Designing a nanobody against FosB from Nocardia

The surface that the binder covered on the metallothiol transferase FosB from Nocardia was a short stretch of helix and the loops beside it. The binder was a 118-residue nanobody. All structures and binding effects described here were computed, and none were measured.

Target sequence: MYIRMRIAYFSEVAVTIVLNHTIVPAADRHAAATFFADLLGLAVGGQIGPFAPVRVNDDLTLDFDDRVTVVPGHYGFLVDADTFDALLRRLARQPEVDFGSGVEHGWDRAINQLAGGRGVYVRAPDGHSYEFFTAAP

Starting nanobody sequence: QVQLQESGGGLVQPGGSLRLSCAASGSISGDYISGWYRQVPGKERELVATIESDGSTDFADSARGRFTISRGNAKNTVYLQMNNLKPEDTAVYYCWSFYLGSNFKFTWGQGTQVTVSS

Predicted complex (target, then binder):
Amino acid sequence: MYIRMRIAYFSEVAVTIVLNHTIVPAADRHAAATFFADLLGLAVGGQIGPFAPVRVNDDLTLDFDDRVTVVPGHYGFLVDADTFDALLRRLARQPEVDFGSGVEHGWDRAINQLAGGRGVYVRAPDGHSYEFFTAAP
Amino acid sequence: QVQLQESGGGLVQPGGSLRLSCAASGSISGDYISGWYRQVPGKERELVATIESDGSTDFADSARGRFTISRGNAKNTVYLQMNNLKPEDTAVYYCWSFYLGSNFKFTWGQGTQVTVSS
């Protein structure tokens, strides 16, 4: 069973419901947080209770937790073009990291152009799929 | 389709030097990054060096100060100059290239063996 998490987007709509934080299961919370943060040039925050936190933006924190069973999940992020280009440059420097154009294409080390933008799927060591795109599907 | 061909590996004594070459087939246009990684059987791959399209370079700590990376005049060949080689540099060395553009492509070669031994 897939666990899908919806990342709230900021728009002209009144901000009455915002996903503020979510738990990301991990085998090692610090390693998982560092892997994710390094993809986007973010920082791992100081440990808060049992979590290794990564503040993704003003609204969202990912809390990496190694006390739970890891079931691979999917996390999608809308990013600007500069962030996407920086991500690709970081992936090129990490030959051990799998990425690809879509789950149905395997980890083919390509990007997609869905919705008129660019997109990529990155496989985390724990099996999670991190998706980054410049135009929302 | 771009293909990469490594050459220049071999057996060398400690303290010696080798120059690895990586030739790309076809013309390269646009922004791109090239580099080398290495792998000892049974161990994780290790990034060795990178070179940007503007000539900027970076190195893993294990290679810094002993290795240099450069491109040929036509920019379709990448060189790794390895000096003061040590037994721990023994590995299969793979070149790779990353091309930015509407049809993004990441490519790597078949590898070349470097063995540093008496």

Residues are numbered sequentially along each chain, without an antibody numbering scheme. Every change was made in the nanobody, and each trial was built on and compared with the best design up to that point, called the template.

Trial 1 combined D31Y in CDR1 with F106D in CDR3, removing a negative charge from one loop and adding one to the other. The starting design could not be placed reliably on the target, so neither old residue had known partners. Predicted binding was weaker, and the pair was dropped. The variant's position was also uncertain, leaving no contacts to explain the loss.

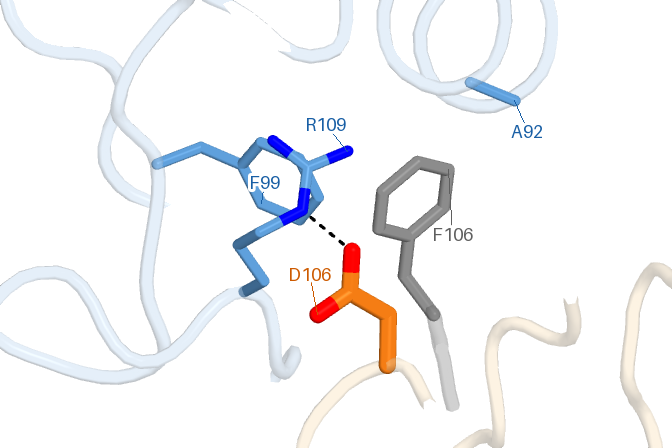
F106D is shown near target A92, F99 and R109, with the old side chain in gray, the new one in orange and target residues in blue. Only one of the repeated predictions is pictured each time, with dashes for its possible hydrogen bonds; the text counts only contacts that most of the models share.

Trial 2 made F106W, enlarging the aromatic ring at the same CDR3 position, whose contacts were unknown. Predicted binding stayed about the same, and the change was not kept. The larger ring did not give the nanobody a definite place on the target.

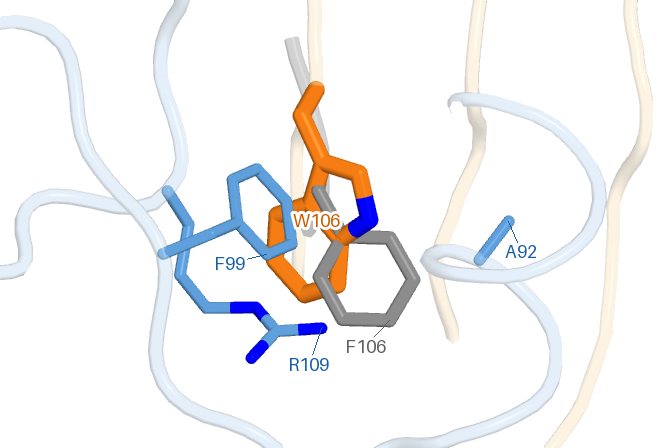
F106W is shown with target A92, F99 and R109.

In trial 3, F104I exchanged another CDR3 phenylalanine with no established partners for a branched aliphatic side chain. There was little difference in predicted binding, so F104 stayed. With neither design reliably docked, this said little about what the position needed.

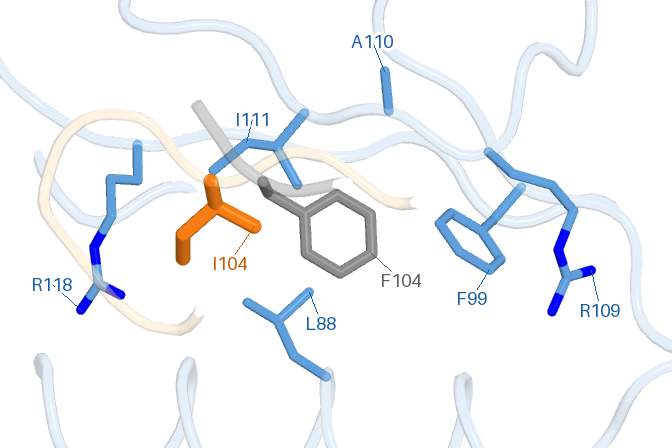
F104I is shown with target L88, F99, R109, A110, I111 and R118.

Trial 4 paired D31Q with F98Q, putting neutral amides in place of a CDR1 acid and a CDR3 ring, neither with known contacts. The pair weakened predicted binding and was discarded. The binding mode remained unresolved. Both trials that removed D31 had now lost ground, but each included a second change that could have been responsible.

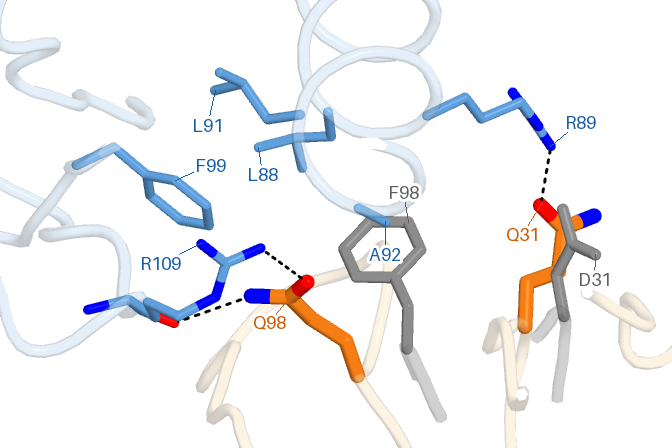
F98Q and D31Q are shown with target L88, R89, L91, A92, F99 and R109.

Trial 5 tested N103T, swapping one small polar CDR3 residue of unknown role for another. Predicted binding was essentially unchanged, and there was still no dependable model of the complex. The starting design remained the template.

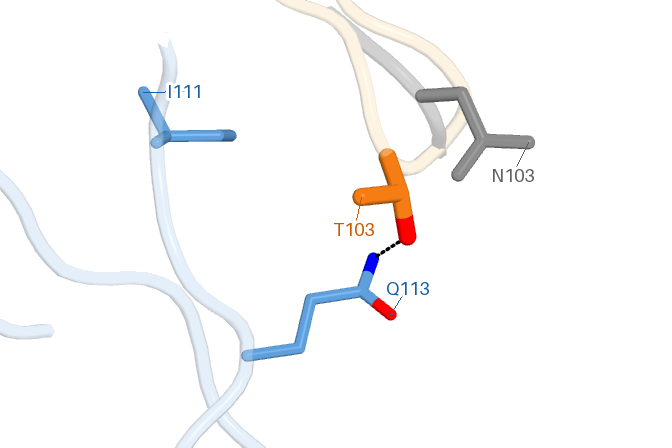
N103T is shown with target I111 and Q113.

Trial 6 introduced I33E, an acid in place of a hydrophobic CDR1 residue with no assigned contacts. Predicted binding became stronger, and this design became the template. The nanobody now had a defined position, with E33 forming salt bridges to target R89 and R93. These arginines lay about one turn apart on the same face of the helix, where one carboxylate could reach both. Pairing with their positive charges, which isoleucine could not do, probably helped settle the binding mode.

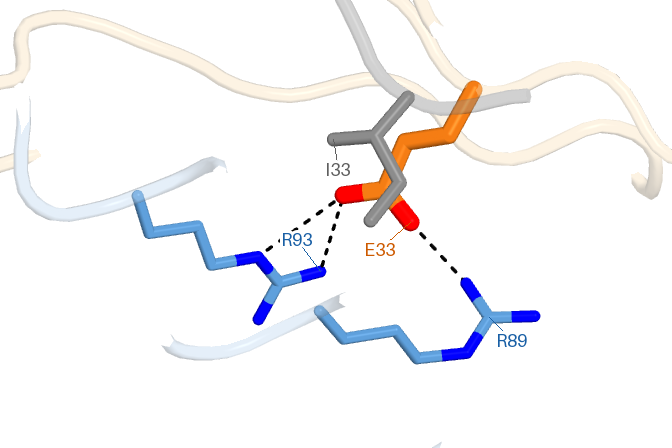
I33E is shown with target R89 and R93.

Trial 7 made F98H and F104I together. In the template, the nanobody's F98 rested against target R89 and A92, while its F104 sat among target L88, F99, A110 and I111. Predicted binding was far weaker, and both changes were rejected. The variant could no longer be placed with confidence. A more polar residue at 98 and a smaller one at 104 plausibly disrupted hydrophobic packing, though their effects could not be separated. The earlier neutral result for F104I did not clear it, because that template had lacked a defined interface.

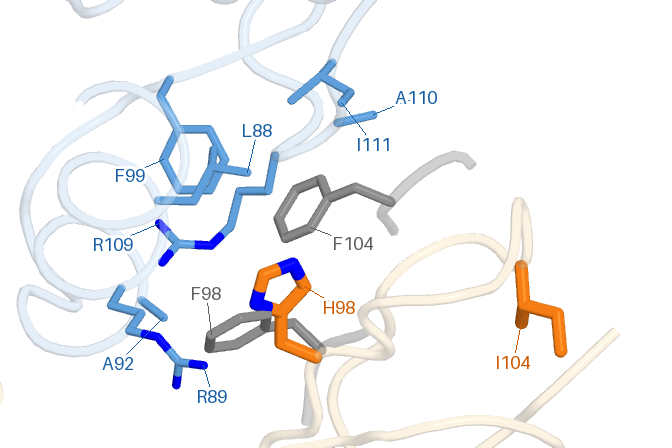
F104I and F98H are shown with the variant laid onto the earlier design's pose, near target L88, R89, A92, F99, R109, A110 and I111.

Trial 8 combined F98S with G101D in CDR3. F98 lay against target R89 and A92, and G101 made no lasting contact with the target. The result was much weaker predicted binding, and the template stood. Again the defined binding mode disappeared. Serine may have offered too little nonpolar surface to the helix, or replacing the flexible glycine may have distorted the loop.

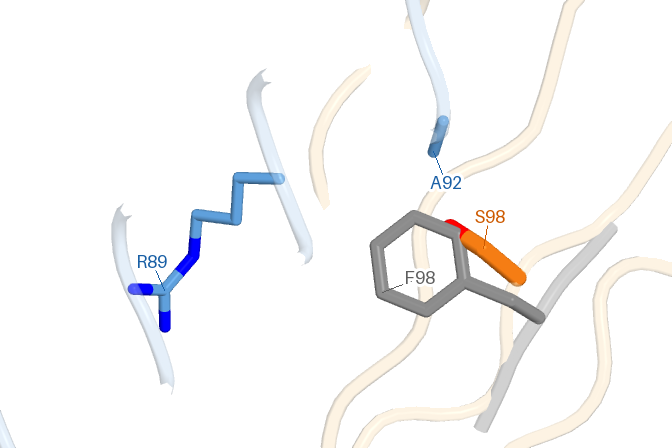
F98S is shown with target R89 and A92.

In trial 9, Y99L replaced a CDR3 tyrosine that had no consistent contact with the target. This strengthened predicted binding, and L99 joined E33 in the template. The leucine had no steady partner on the target either, so contacts did not explain the gain. An indirect effect on the shape of CDR3 was one possibility.

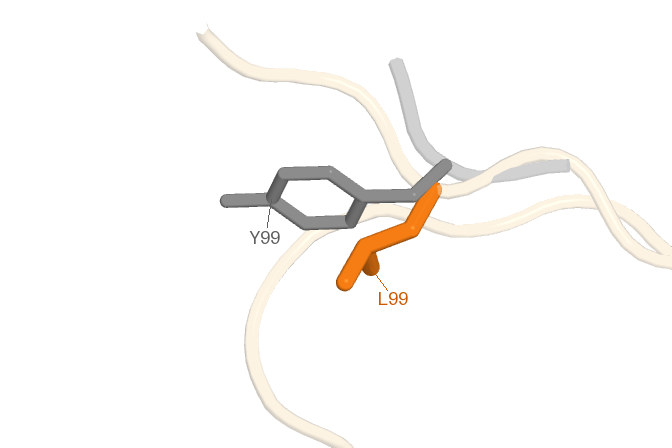
Y99L is shown, with no target residue close enough to be drawn.

Trial 10 brought together D58N in CDR2 and L100F in CDR3. D58 only grazed target R93, and L100 made slight contact with target D85 and R89. Predicted binding came out weaker, and the pair was set aside. The variant had no reliable placement from which to read new contacts. The added ring may have crowded the neighbouring F98, but the trial did not isolate either change.

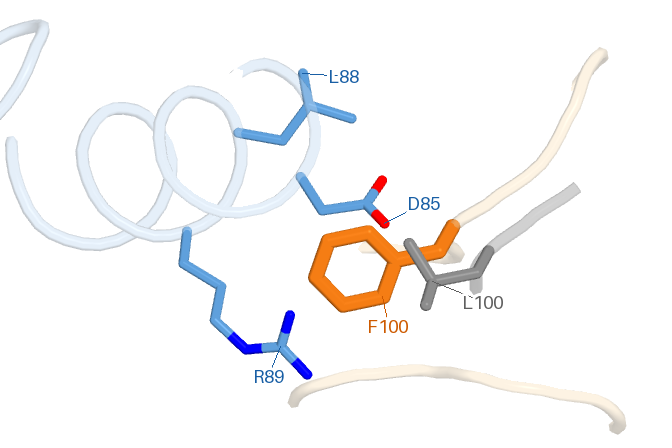
L100F is shown with target D85, L88 and R89.

Trial 11 made D58G alone, removing the side chain that brushed target R93. Predicted binding hardly moved, and the change was not carried forward. Glycine made no sustained contact, which suggested that this acid, at the edge of the interface, had contributed little.

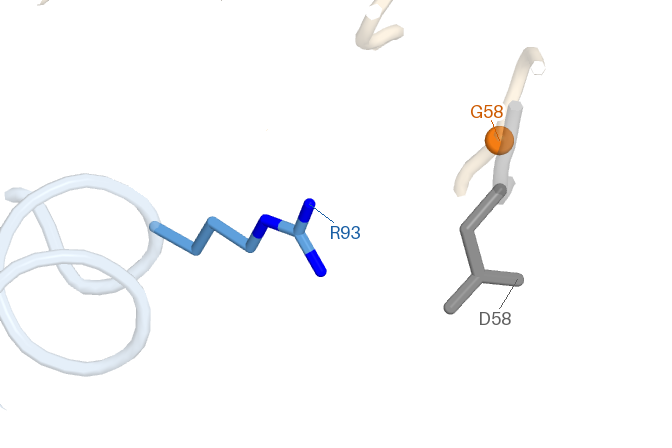
D58G is shown with target R93.

Trial 12 paired D58N with F106Q. D58 still only skimmed target R93, whereas F106 lay against target A92, F99 and R109 and shared a backbone hydrogen bond with R109. Stronger predicted binding followed, and both changes entered the template. N58 remained marginal. Q106 lost the contact with target F99 but kept the others, adding one hydrogen bond to the backbone of target A92 and another to R109. Elsewhere, the nanobody's F104 gained a backbone hydrogen bond to target I111, and its W96 lost contact with target A92. An amide that could both pack and form hydrogen bonds plausibly suited this partly polar spot, although F106Q was never tested alone.

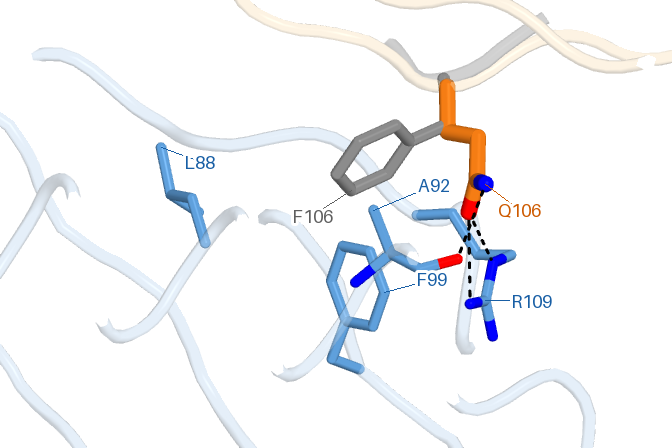
F106Q is shown with target L88, A92, F99 and R109.

Trial 13 combined E52K in CDR2 with F104L. E52 formed salt bridges with target R89 and R93, and F104 nestled against target L88, F99, A110 and I111, with its backbone bonded to I111. Predicted binding was far weaker, so neither change was kept. The model no longer settled on a position for the nanobody. Lysine would have put a positive charge beside two arginines, and leucine may have filled the hydrophobic patch less well than the ring. Either could have accounted for the loss.

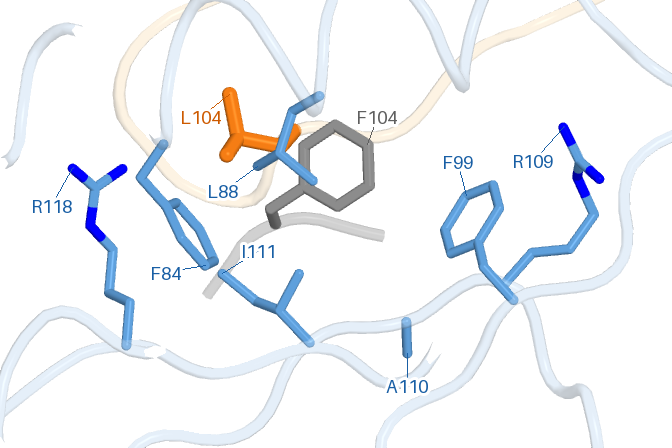
F104L is shown with target F84, L88, F99, R109, A110, I111 and R118.

Trial 14 tested L100Y alone, at a leucine that in this template leaned on target L88. The change weakened predicted binding and was not adopted. Y100 lay against target R89 and A92 instead, the same residues that the nanobody's F98 touched. E33 lost its salt bridge to target R89 and gained packing against R93. In the nanobody framework, Y37 shifted its hydrogen bond from the backbone of target A92 to that of R93, and R45 lost its bond to the backbone of target P95. The nanobody's W96 regained contact with target A92. Two large rings may have been competing for one stretch of helix.

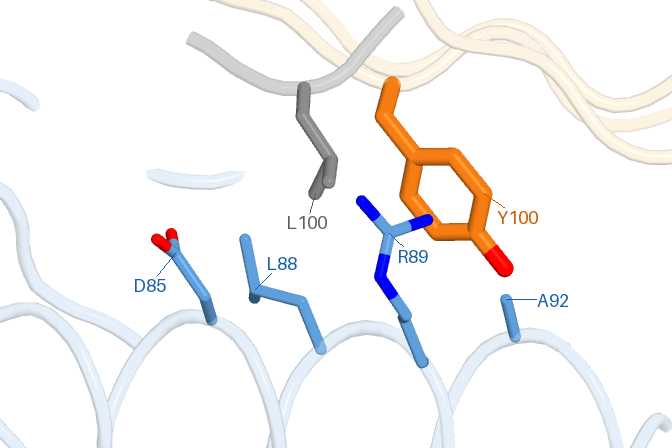
L100Y is shown with target D85, L88, R89 and A92.

Trial 15 made F98V and L100Y together, where F98 had covered target R89 and A92 and L100 had touched target L88. Predicted binding was stronger, and both changes were kept. V98 made only slight contact with target A92, while Y100 spanned target L88, R89 and A92. The nanobody's Y37 and W96 shifted much as in trial 14, with Y37 also resting against target R93, and the same E33 and R45 bonds were lost. Those losses alone therefore could not explain the earlier result. Since the two variants differed only at 98, valine was what made the difference with Y100 present, probably by leaving room for the tyrosine while staying nonpolar. F98V was not tested with L100.

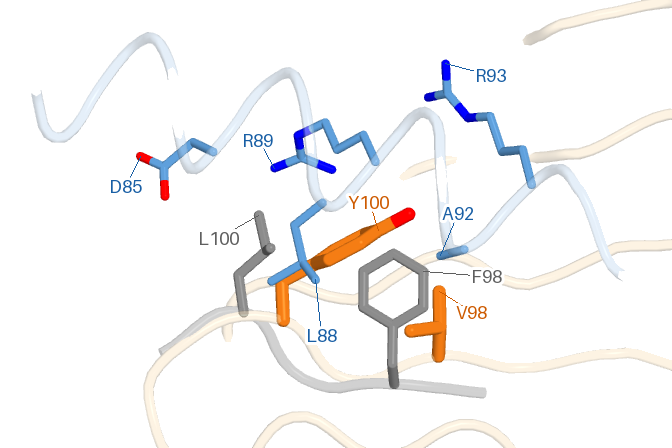
L100Y and F98V are shown with target D85, L88, R89, A92 and R93.

The design from trial 15 was the best overall, carrying I33E, D58N, F98V, Y99L, L100Y and F106Q. Its predicted binding was far stronger than that of the starting design, and its modelled interface was moderately confident.

Final nanobody sequence: QVQLQESGGGLVQPGGSLRLSCAASGSISGDYESGWYRQVPGKERELVATIESDGSTNFADSARGRFTISRGNAKNTVYLQMNNLKPEDTAVYYCWSVLYGSNFKQTWGQGTQVTVSS

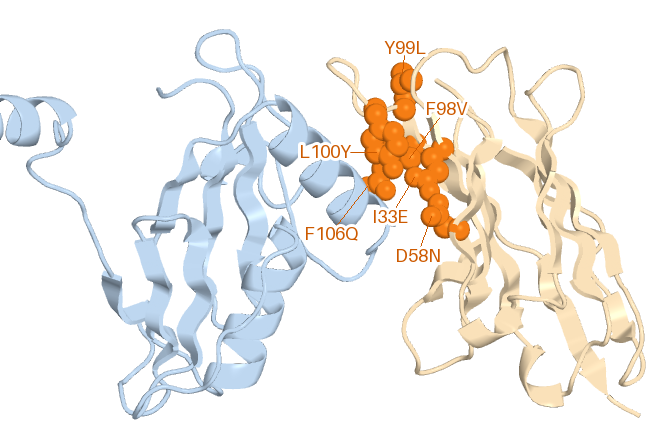
The whole final complex is shown with the target in pale blue, the binder in pale orange and the side chains that differ from the start as orange spheres.

The predictions favored a binder that met target R89 and R93 with acids. In the final model, the nanobody's D31 paired with R89, E33 with R93 and E52 with both, whereas the acid at 58 appeared dispensable. They also favored aromatic cover for the nonpolar surface. The nanobody's F104 lay on target L88, A92, F99 and I111, and its Y100 ran along the helix with a small hydrophobic residue beside it at 98. Leucine was preferred to tyrosine at nanobody position 99, for reasons the contacts did not reveal. Glutamine was accommodated at 106, though only its packing against target A92 persisted in the final model.

Around this core, the nanobody's W96 touched target A92 and R93, Y37 met target R93 and P95, W108 touched target P95, and S102 made a backbone hydrogen bond to target Q113. The nanobody's E44 sat close to the like charge of target E96, a possible repulsion that went untested. The predictions disfavored large rings at both 98 and 100. More tentatively, because these changes lost ground only in pairs, they argued against a positive charge at 52, a polar residue at 98, and removing the acid at 31 or the ring at 104.